# Nanobody mutations against a bacterial SRPBCC family protein

The target is a bacterial SRPBCC family protein, or possibly one domain of it: MAISIDARPRPLLDWAVQDCFLDLYWLPVAAGKLSPPRKWSLAAWEAIDAALHRRARGALYHCALKARTETGETYTIELTPHFAGGPVAPAMTGSVGFRLAGRSRFFRYQLLCMQAESLPDEEWAVTDPVRLPADGEAVRRVLAVAPSAPPHTWGRRVRGTHEMWTSNSAISWLLLRSGVDAKQIDVPVGGRAPGWSAGIEAALSSSA

The starting nanobody, numbered sequentially along its chain: EVQLVESGGGLVQAGGSLRLSCVASGITISRHLMAWYRQPPGNERDWVATIFTSLTYYADSVKGRFTVSRDNAKNTLYLQMNSLEPEDTATYYCWDLKNGIWGQGTLVTVSS

The two are predicted to dock like this:
Amino acid sequence: MAISIDARPRPLLDWAVQDCFLDLYWLPVAAGKLSPPRKWSLAAWEAIDAALHRRARGALYHCALKARTETGETYTIELTPHFAGGPVAPAMTGSVGFRLAGRSRFFRYQLLCMQAESLPDEEWAVTDPVRLPADGEAVRRVLAVAPSAPPHTWGRRVRGTHEMWTSNSAISWLLLRSGVDAKQIDVPVGGRAPGWSAGIEAALSSSA
Amino acid sequence: EVQLVESGGGLVQAGGSLRLSCVASGITISRHLMAWYRQPPGNERDWVATIFTSLTYYADSVKGRFTVSRDNAKNTLYLQMNSLEPEDTATYYCWDLKNGIWGQGTLVTVSS
């Protein structure tokens, strides 16, 4: 039996498409870069929620994204504390706590979308990152939608939602608005992600 | 070195049009994710429009009136603003995701 060895040219492939990804990182709040007032408000929220649902308090999680484009560029998307001005241009900023507190730069947050290979606290992730189902077009949509994230006040309930707006809200909102089904993503066992449902609800209600 | 320079702002009557330009130097912005933001007097900066490859997105308040575009040969981002309203009065900034920068802004004043 004679087998012809590869007499035809190899098909042209877009190698960049094979390297793209969208990863969700779950980070413990205690290891995160949240300011003490925001850590305290998240802890208070968990205590109230556990009491209302008659359950033991769990660990609190904060999430972030790492996205690699078809062209091989890697970006991180994370909601962090913000001081006004500086070399980093955030995609969005908002207030923390109350309207009056938001006049102080120490009570503001920012959505950082920046070219980076790693998240600051990546080694503290509670699980391996969750590889989300996303092709190159989906990755581009996530990045392009990020600037449009609503600048809701962190720590306050958004009209039409059931929990406070947090960093988890910004990420769940972004995923759902970009066509990634955030409703199918499970929070890691043993903890809670305050605000995750608020972002989903906000994304669904803004369809008009 | 690496900078974005906005221009084209000015005073215009309600219903008028302006075209803003954002010229990049020290970098090539072809295929970059870029956005326009605006900061009304005494208020926070608001997102206006985004362009990334063939994708374009607009804030609801400007949809149908504003158009973002890019000329790669001139290394320039544009914002065409039509049917201007007094509420559009702001300093407009362009933003480049890859380099994490924006420019000094250009003031647009829409008189009633």

All structures and mutation effects here come from computation, not from experiment.

Trial 1. Q: Binder Leu97 in CDR3 rests against target Tyr75, Cys113 and Leu143. What does Leu97 to Thr do?
A: The variant ranks far lower than the parent sequence (the best design so far) and is discarded. It has no reliable placement on the target, probably because the shorter, more polar threonine cannot fill this hydrophobic patch.

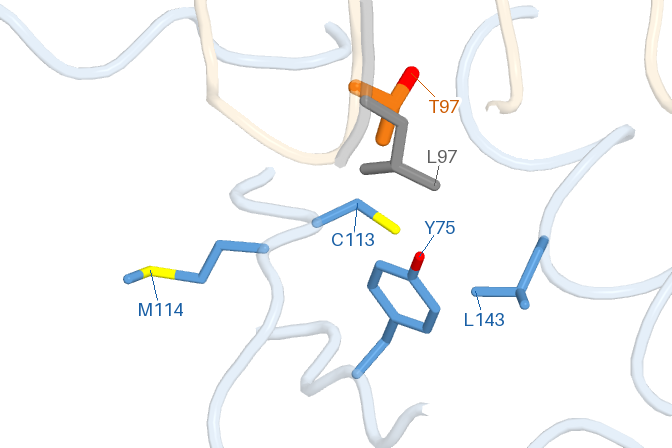
Leu97 to Thr is overlaid on the parent pose, with the old side chain gray, the new one orange, and target Tyr75, Cys113, Met114 and Leu143 blue. Dashes in these pictures mark polar contacts in a single prediction; a bond that most other predictions lack is treated as absent in the text.

Trial 2. Q: In CDR2, Leu55 touches target Arg140 and Arg141, and Tyr57 covers target Ala144 and Val145. Gly100 in CDR3 shares a backbone hydrogen bond with target Ala89. How do Leu55 to Met, Tyr57 to Ser and Gly100 to Asp fare together?
A: They are predicted to diminish binding greatly and are dropped. No dependable pose emerges. Serine may sacrifice nonpolar contact, but the three effects cannot be separated.

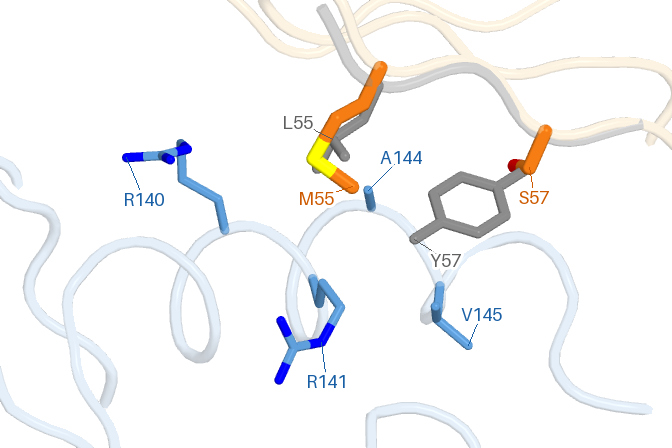
Leu55 to Met and Tyr57 to Ser are overlaid on the parent pose beside target Arg140, Arg141, Ala144 and Val145.

Trial 3. Q: What about Leu55 to Phe alone, where the binder's leucine meets target Arg140 and Arg141?
A: This is predicted to be strongly deleterious, so leucine stays. The binding geometry becomes uncertain, perhaps because a rigid ring is too bulky beside the target helix.

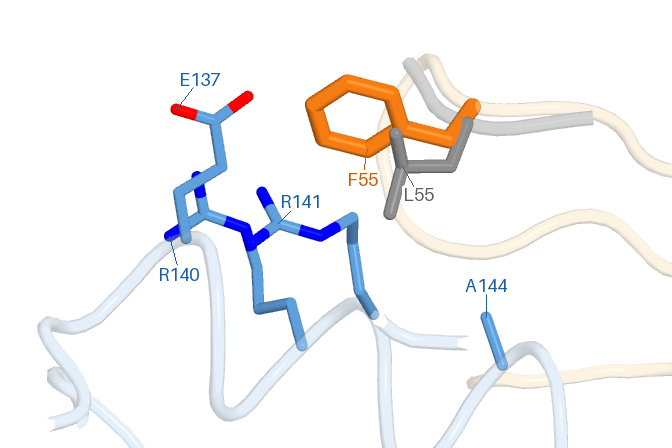
Leu55 to Phe is overlaid on the parent pose near target Glu137, Arg140, Arg141 and Ala144.

Trial 4. Q: In CDR2, Thr50 contacts target Ala144, Phe52 lies across target Arg140, Leu143 and Ala144, and Thr53 grazes that arginine. What follows from Thr50 to Gln, Phe52 to Gln and Thr53 to Tyr?
A: The combination ranks far lower and is rejected. It yields no trustworthy complex. Losing the aromatic cover over the helix is one plausible cause, though no mutation is isolated.

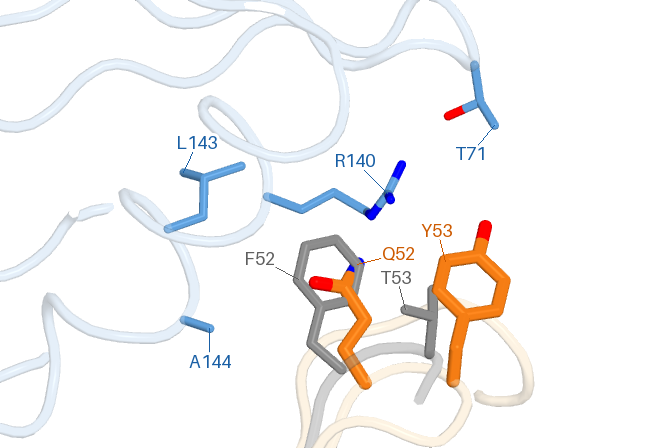
Phe52 to Gln and Thr53 to Tyr are overlaid on the parent pose with target Thr71, Arg140, Leu143 and Ala144.

Trial 5. Q: Binder Tyr57 sits on target Ala144 and Val145. How does Tyr57 to Ile compare?
A: It ranks higher and becomes the parent sequence. Isoleucine keeps both contacts, while binder Leu55 loses its contact with target Arg140. A compact aliphatic group may suit these small nonpolar residues better, although the contacts alone do not explain the gain.

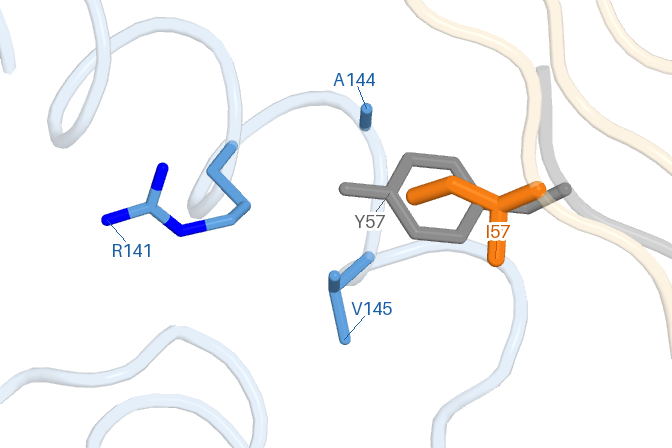
Tyr57 to Ile is shown with target Arg141, Ala144 and Val145.

Trial 6. Q: The backbone of binder Gly100 hydrogen-bonds to that of target Ala89. What does Gly100 to Asp do by itself?
A: It is predicted to diminish binding and is not kept. Aspartate touches target Val88, but the backbone bond disappears. Binder Trp95 also loses its hydrogen bond to target Ala89 and its packing against target Ala91. These losses seem to outweigh a new hydrogen bond from binder Glu44 to target Thr93.

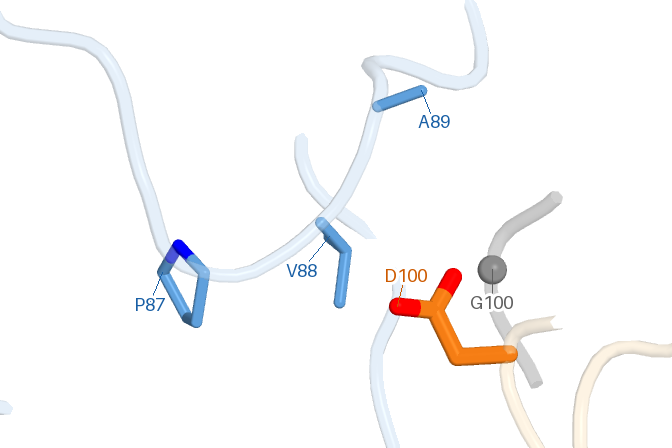
Gly100 to Asp appears beside target Pro87, Val88 and Ala89.

Trial 7. Q: Lys98 in CDR3 lies against target Glu73 and forms a salt bridge with it. What is the effect of Lys98 to His?
A: The variant ranks lower, so lysine remains. Histidine hydrogen-bonds to target Gln115 instead. Shorter and mostly uncharged, it probably cannot replace the attraction to the glutamate.

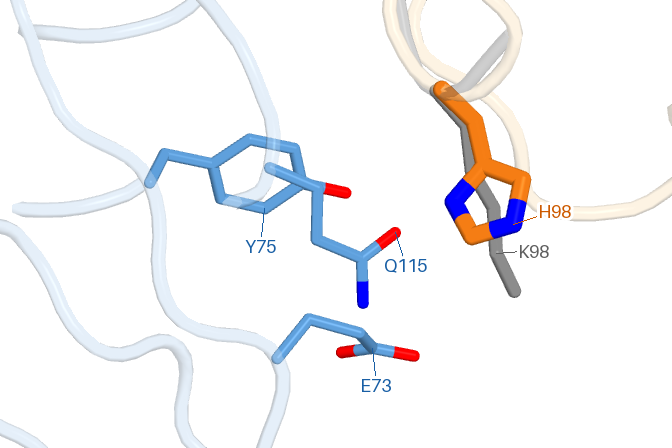
Lys98 to His is drawn with target Glu73, Tyr75 and Gln115.

Trial 8. Q: Binder Phe52 covers target Arg140, Leu143 and Ala144, binder Thr53 brushes that arginine, and binder Gly100 bonds to the target Ala89 backbone. How do Phe52 to Gln, Thr53 to Tyr and Gly100 to Ile fare?
A: Predicted binding is sharply diminished, and the parent sequence stands. The variant cannot be placed reliably. The two mutations shared with trial 4 are suspects, but isoleucine may contribute too.

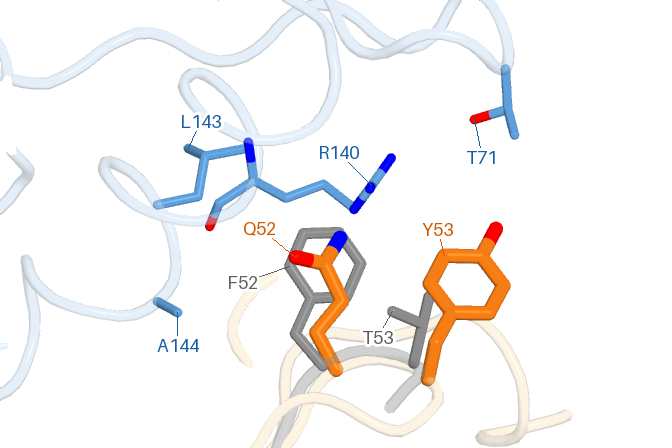
Phe52 to Gln and Thr53 to Tyr are superimposed on the parent pose near target Thr71, Arg140, Leu143 and Ala144.

Trial 9. Q: Arg31 and His32 in CDR1 make no lasting target contact, while binder Gly100 has its backbone bond to target Ala89. What results from Arg31 to Gly, His32 to Asn and Gly100 to Gln?
A: The set is predicted to boost binding, and all three enter the parent sequence. Gln100 rests on target Pro87 and hydrogen-bonds to the target Cys113 backbone. Binder Lys98 loses its packing against target Glu73 but keeps the salt bridge. Since Gly31 and Asn32 still lack steady contacts, glutamine's reach is a likely explanation, though it is not tested alone.

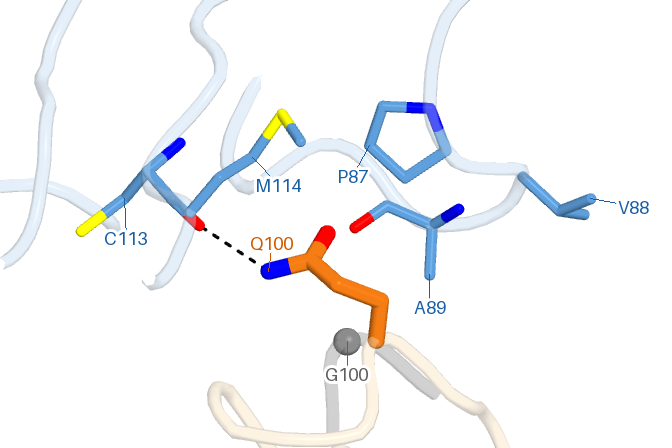
Gly100 to Gln is shown among target Pro87, Val88, Ala89, Cys113 and Met114.

Trial 10. Q: In CDR3, Trp95 hydrogen-bonds to the target Ala89 backbone and touches target Ala91 and Pro147. Binder Leu97 meets target Tyr75 and Cys113, and binder Ile101 skims target Ala89. What do Trp95 to Arg, Leu97 to Asp and Ile101 to Gln do?
A: Together they are predicted to be highly deleterious and are discarded. No convincing pose is found. Putting charges against largely nonpolar surfaces is probably costly, but each mutation's share is unknown.

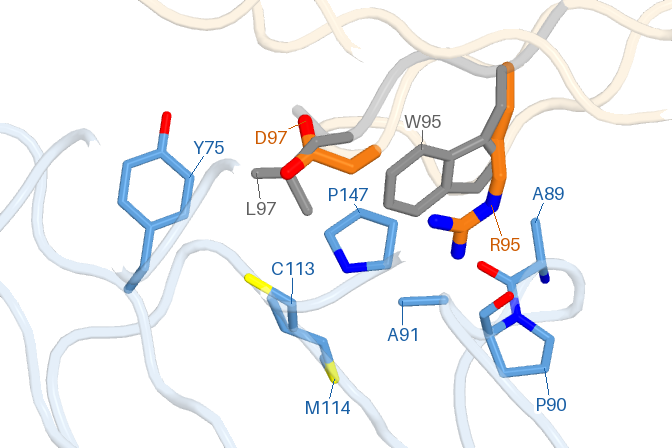
Trp95 to Arg and Leu97 to Asp are overlaid on the parent pose with target Tyr75, Ala89, Ala91, Cys113 and Pro147.

Trial 11. Q: Binder Leu97 nestles against target Tyr75 and Cys113. Where does Leu97 to Ile rank?
A: It ranks lower, and leucine is retained. Isoleucine keeps Cys113 but loses Tyr75, and binder Trp95 trades its hydrogen bond to target Ala89 for packing. Binder Phe52 and Lys98 gain packing against target Thr69 and Glu73, respectively. Isoleucine and threonine both branch near the backbone, which may fit poorly here, with isoleucine's larger nonpolar surface softening the loss.

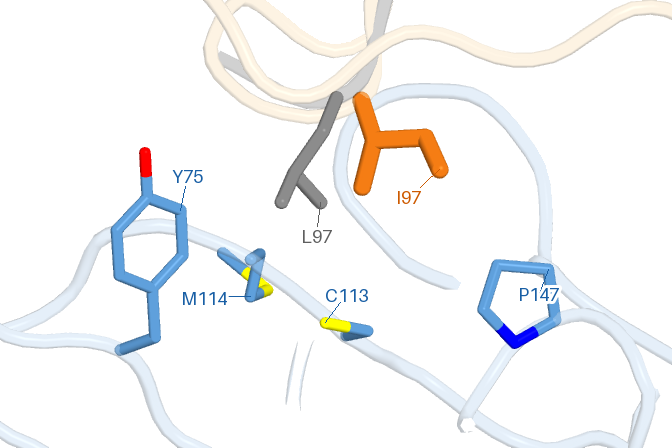
Leu97 to Ile appears with target Tyr75, Cys113, Met114 and Pro147.

Trial 12. Q: Thr56 in CDR2 has no persistent target contact. What does Thr56 to Ile do?
A: The mutation is predicted to be neutral and is not adopted. Isoleucine also stays off the target, which probably explains the result, although binder Gln100 gains a backbone hydrogen bond with target Ala89.

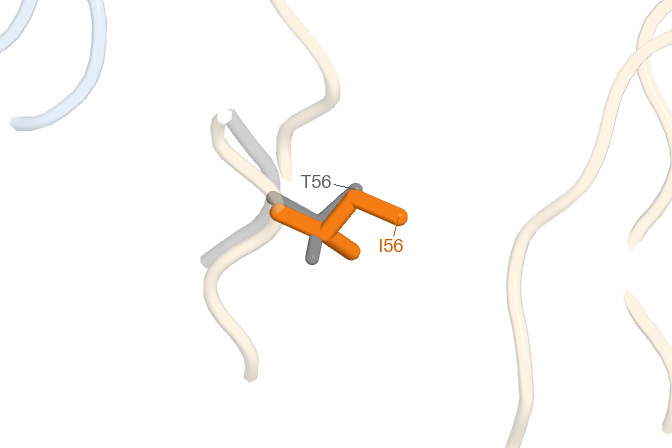
Thr56 to Ile is shown with no target residue near enough to draw.

Trial 13. Q: Binder Lys98 holds its salt bridge to target Glu73. How does Lys98 to Tyr fare?
A: It ranks far lower, leaving the parent sequence unchanged. The pose is too uncertain to assign contacts. As with histidine, losing the positive charge probably hurts, and the larger ring may be harder to accommodate.

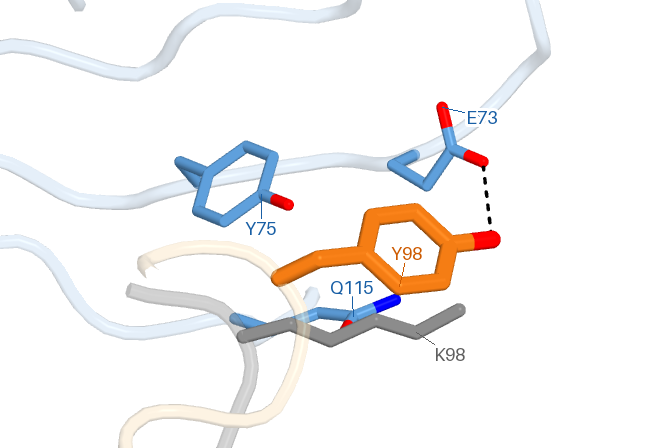
Lys98 to Tyr is drawn beside target Glu73, Tyr75 and Gln115.

Trial 14. Q: Leu33 in CDR1 leans on target Leu143 and Ala144. What is the effect of Leu33 to Ile?
A: It is predicted to diminish binding severely and is rejected. No reliable complex results. Because the two side chains match in size and are both nonpolar, their different branching is the likely cause.

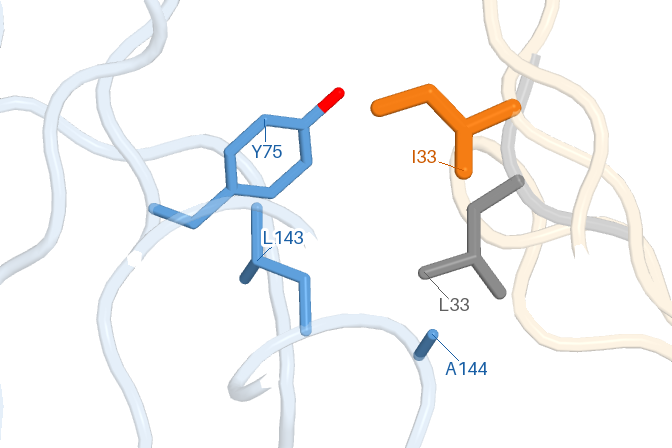
Leu33 to Ile is shown with target Tyr75, Leu143 and Ala144.

Trial 15. Q: Binder Leu33 contacts target Leu143 and Ala144, binder Leu97 contacts target Tyr75 and Cys113, and binder Ile101 just reaches target Ala89. What comes of Leu33 to Lys, Leu97 to Ala and Ile101 to Val?
A: The trio ranks far lower and is dropped. Its placement is unresolved. Charging one hydrophobic contact and shrinking another may both hurt, consistent with the single mutations at these leucines.

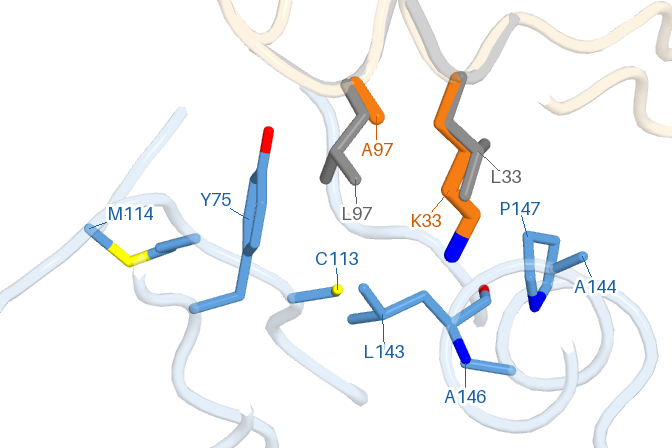
Leu33 to Lys and Leu97 to Ala are overlaid on the parent pose near target Tyr75, Cys113, Leu143 and Ala144.

Trial 16. Q: Binder Phe52 spans target Arg140, Leu143 and Ala144, binder Ile57 touches target Ala144 and Val145, and Asn99 in CDR3 has no steady partner. How do Phe52 to Tyr, Ile57 to Val and Asn99 to Tyr compare?
A: They are predicted to be strongly deleterious and are not kept. Tyr52 preserves the ring's contacts, Val57 loses target Val145, and Tyr99 finds no partner. Binder Tyr37, Thr50 and Trp95 lose hydrogen bonds to the target backbone at Ala91, Ala144 and Ala89, respectively. This suggests a shifted fit, which new packing of binder Lys98 on target Glu73 and binder Gln100 on target Met114 does not offset. No single mutation can be blamed.

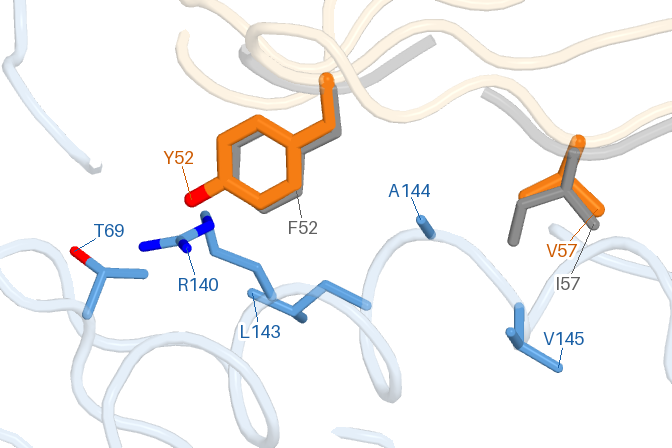
Phe52 to Tyr and Ile57 to Val appear with target Thr69, Arg140, Leu143, Ala144 and Val145.

The best design carries Arg31 to Gly, His32 to Asn, Tyr57 to Ile and Gly100 to Gln. It ranks far higher than the start and has a confidently predicted interface.

Final sequence: EVQLVESGGGLVQAGGSLRLSCVASGITISGNLMAWYRQPPGNERDWVATIFTSLTIYADSVKGRFTVSRDNAKNTLYLQMNSLEPEDTATYYCWDLKNQIWGQGTLVTVSS

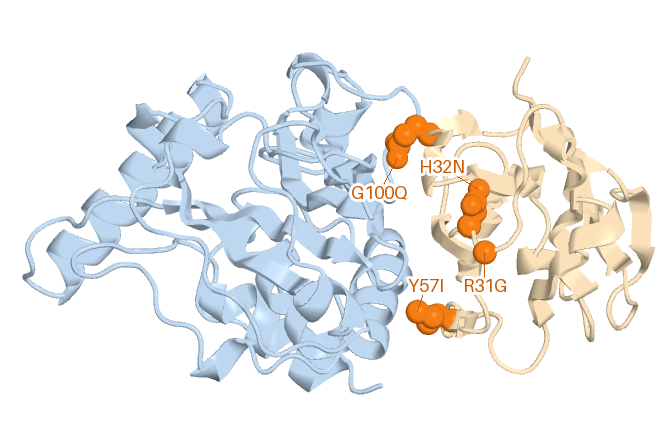
The final complex shows the target in pale blue and the binder in pale orange, with side chains that differ from the start as orange spheres.

The predictions favor closely fitted nonpolar side chains along the target helix from Arg140 to Val145: leucine at binder positions 33 and 55, phenylalanine at 52 and isoleucine at 57, with Thr50 bonding to the helix backbone. In CDR3 they favor Leu97 against target Tyr75 and Cys113, a positive Lys98 facing target Glu73, Trp95 by target Ala89 and Ala91, and probably a long, neutral, polar Gln100.

The framework contacts are retained but untested. Binder Tyr37 meets target Ala91, binder Glu44 pairs with target Arg108, binder Trp47 covers target Pro147 and Ser148, and binder Trp102 touches target Ala89.

In the binder, the predictions disfavor branching near the backbone at 33 and 97, phenylalanine at 55, histidine or tyrosine at 98, and aspartate at 100. Less directly, the combined mutations argue against polar or charged replacements at the hydrophobic contacts.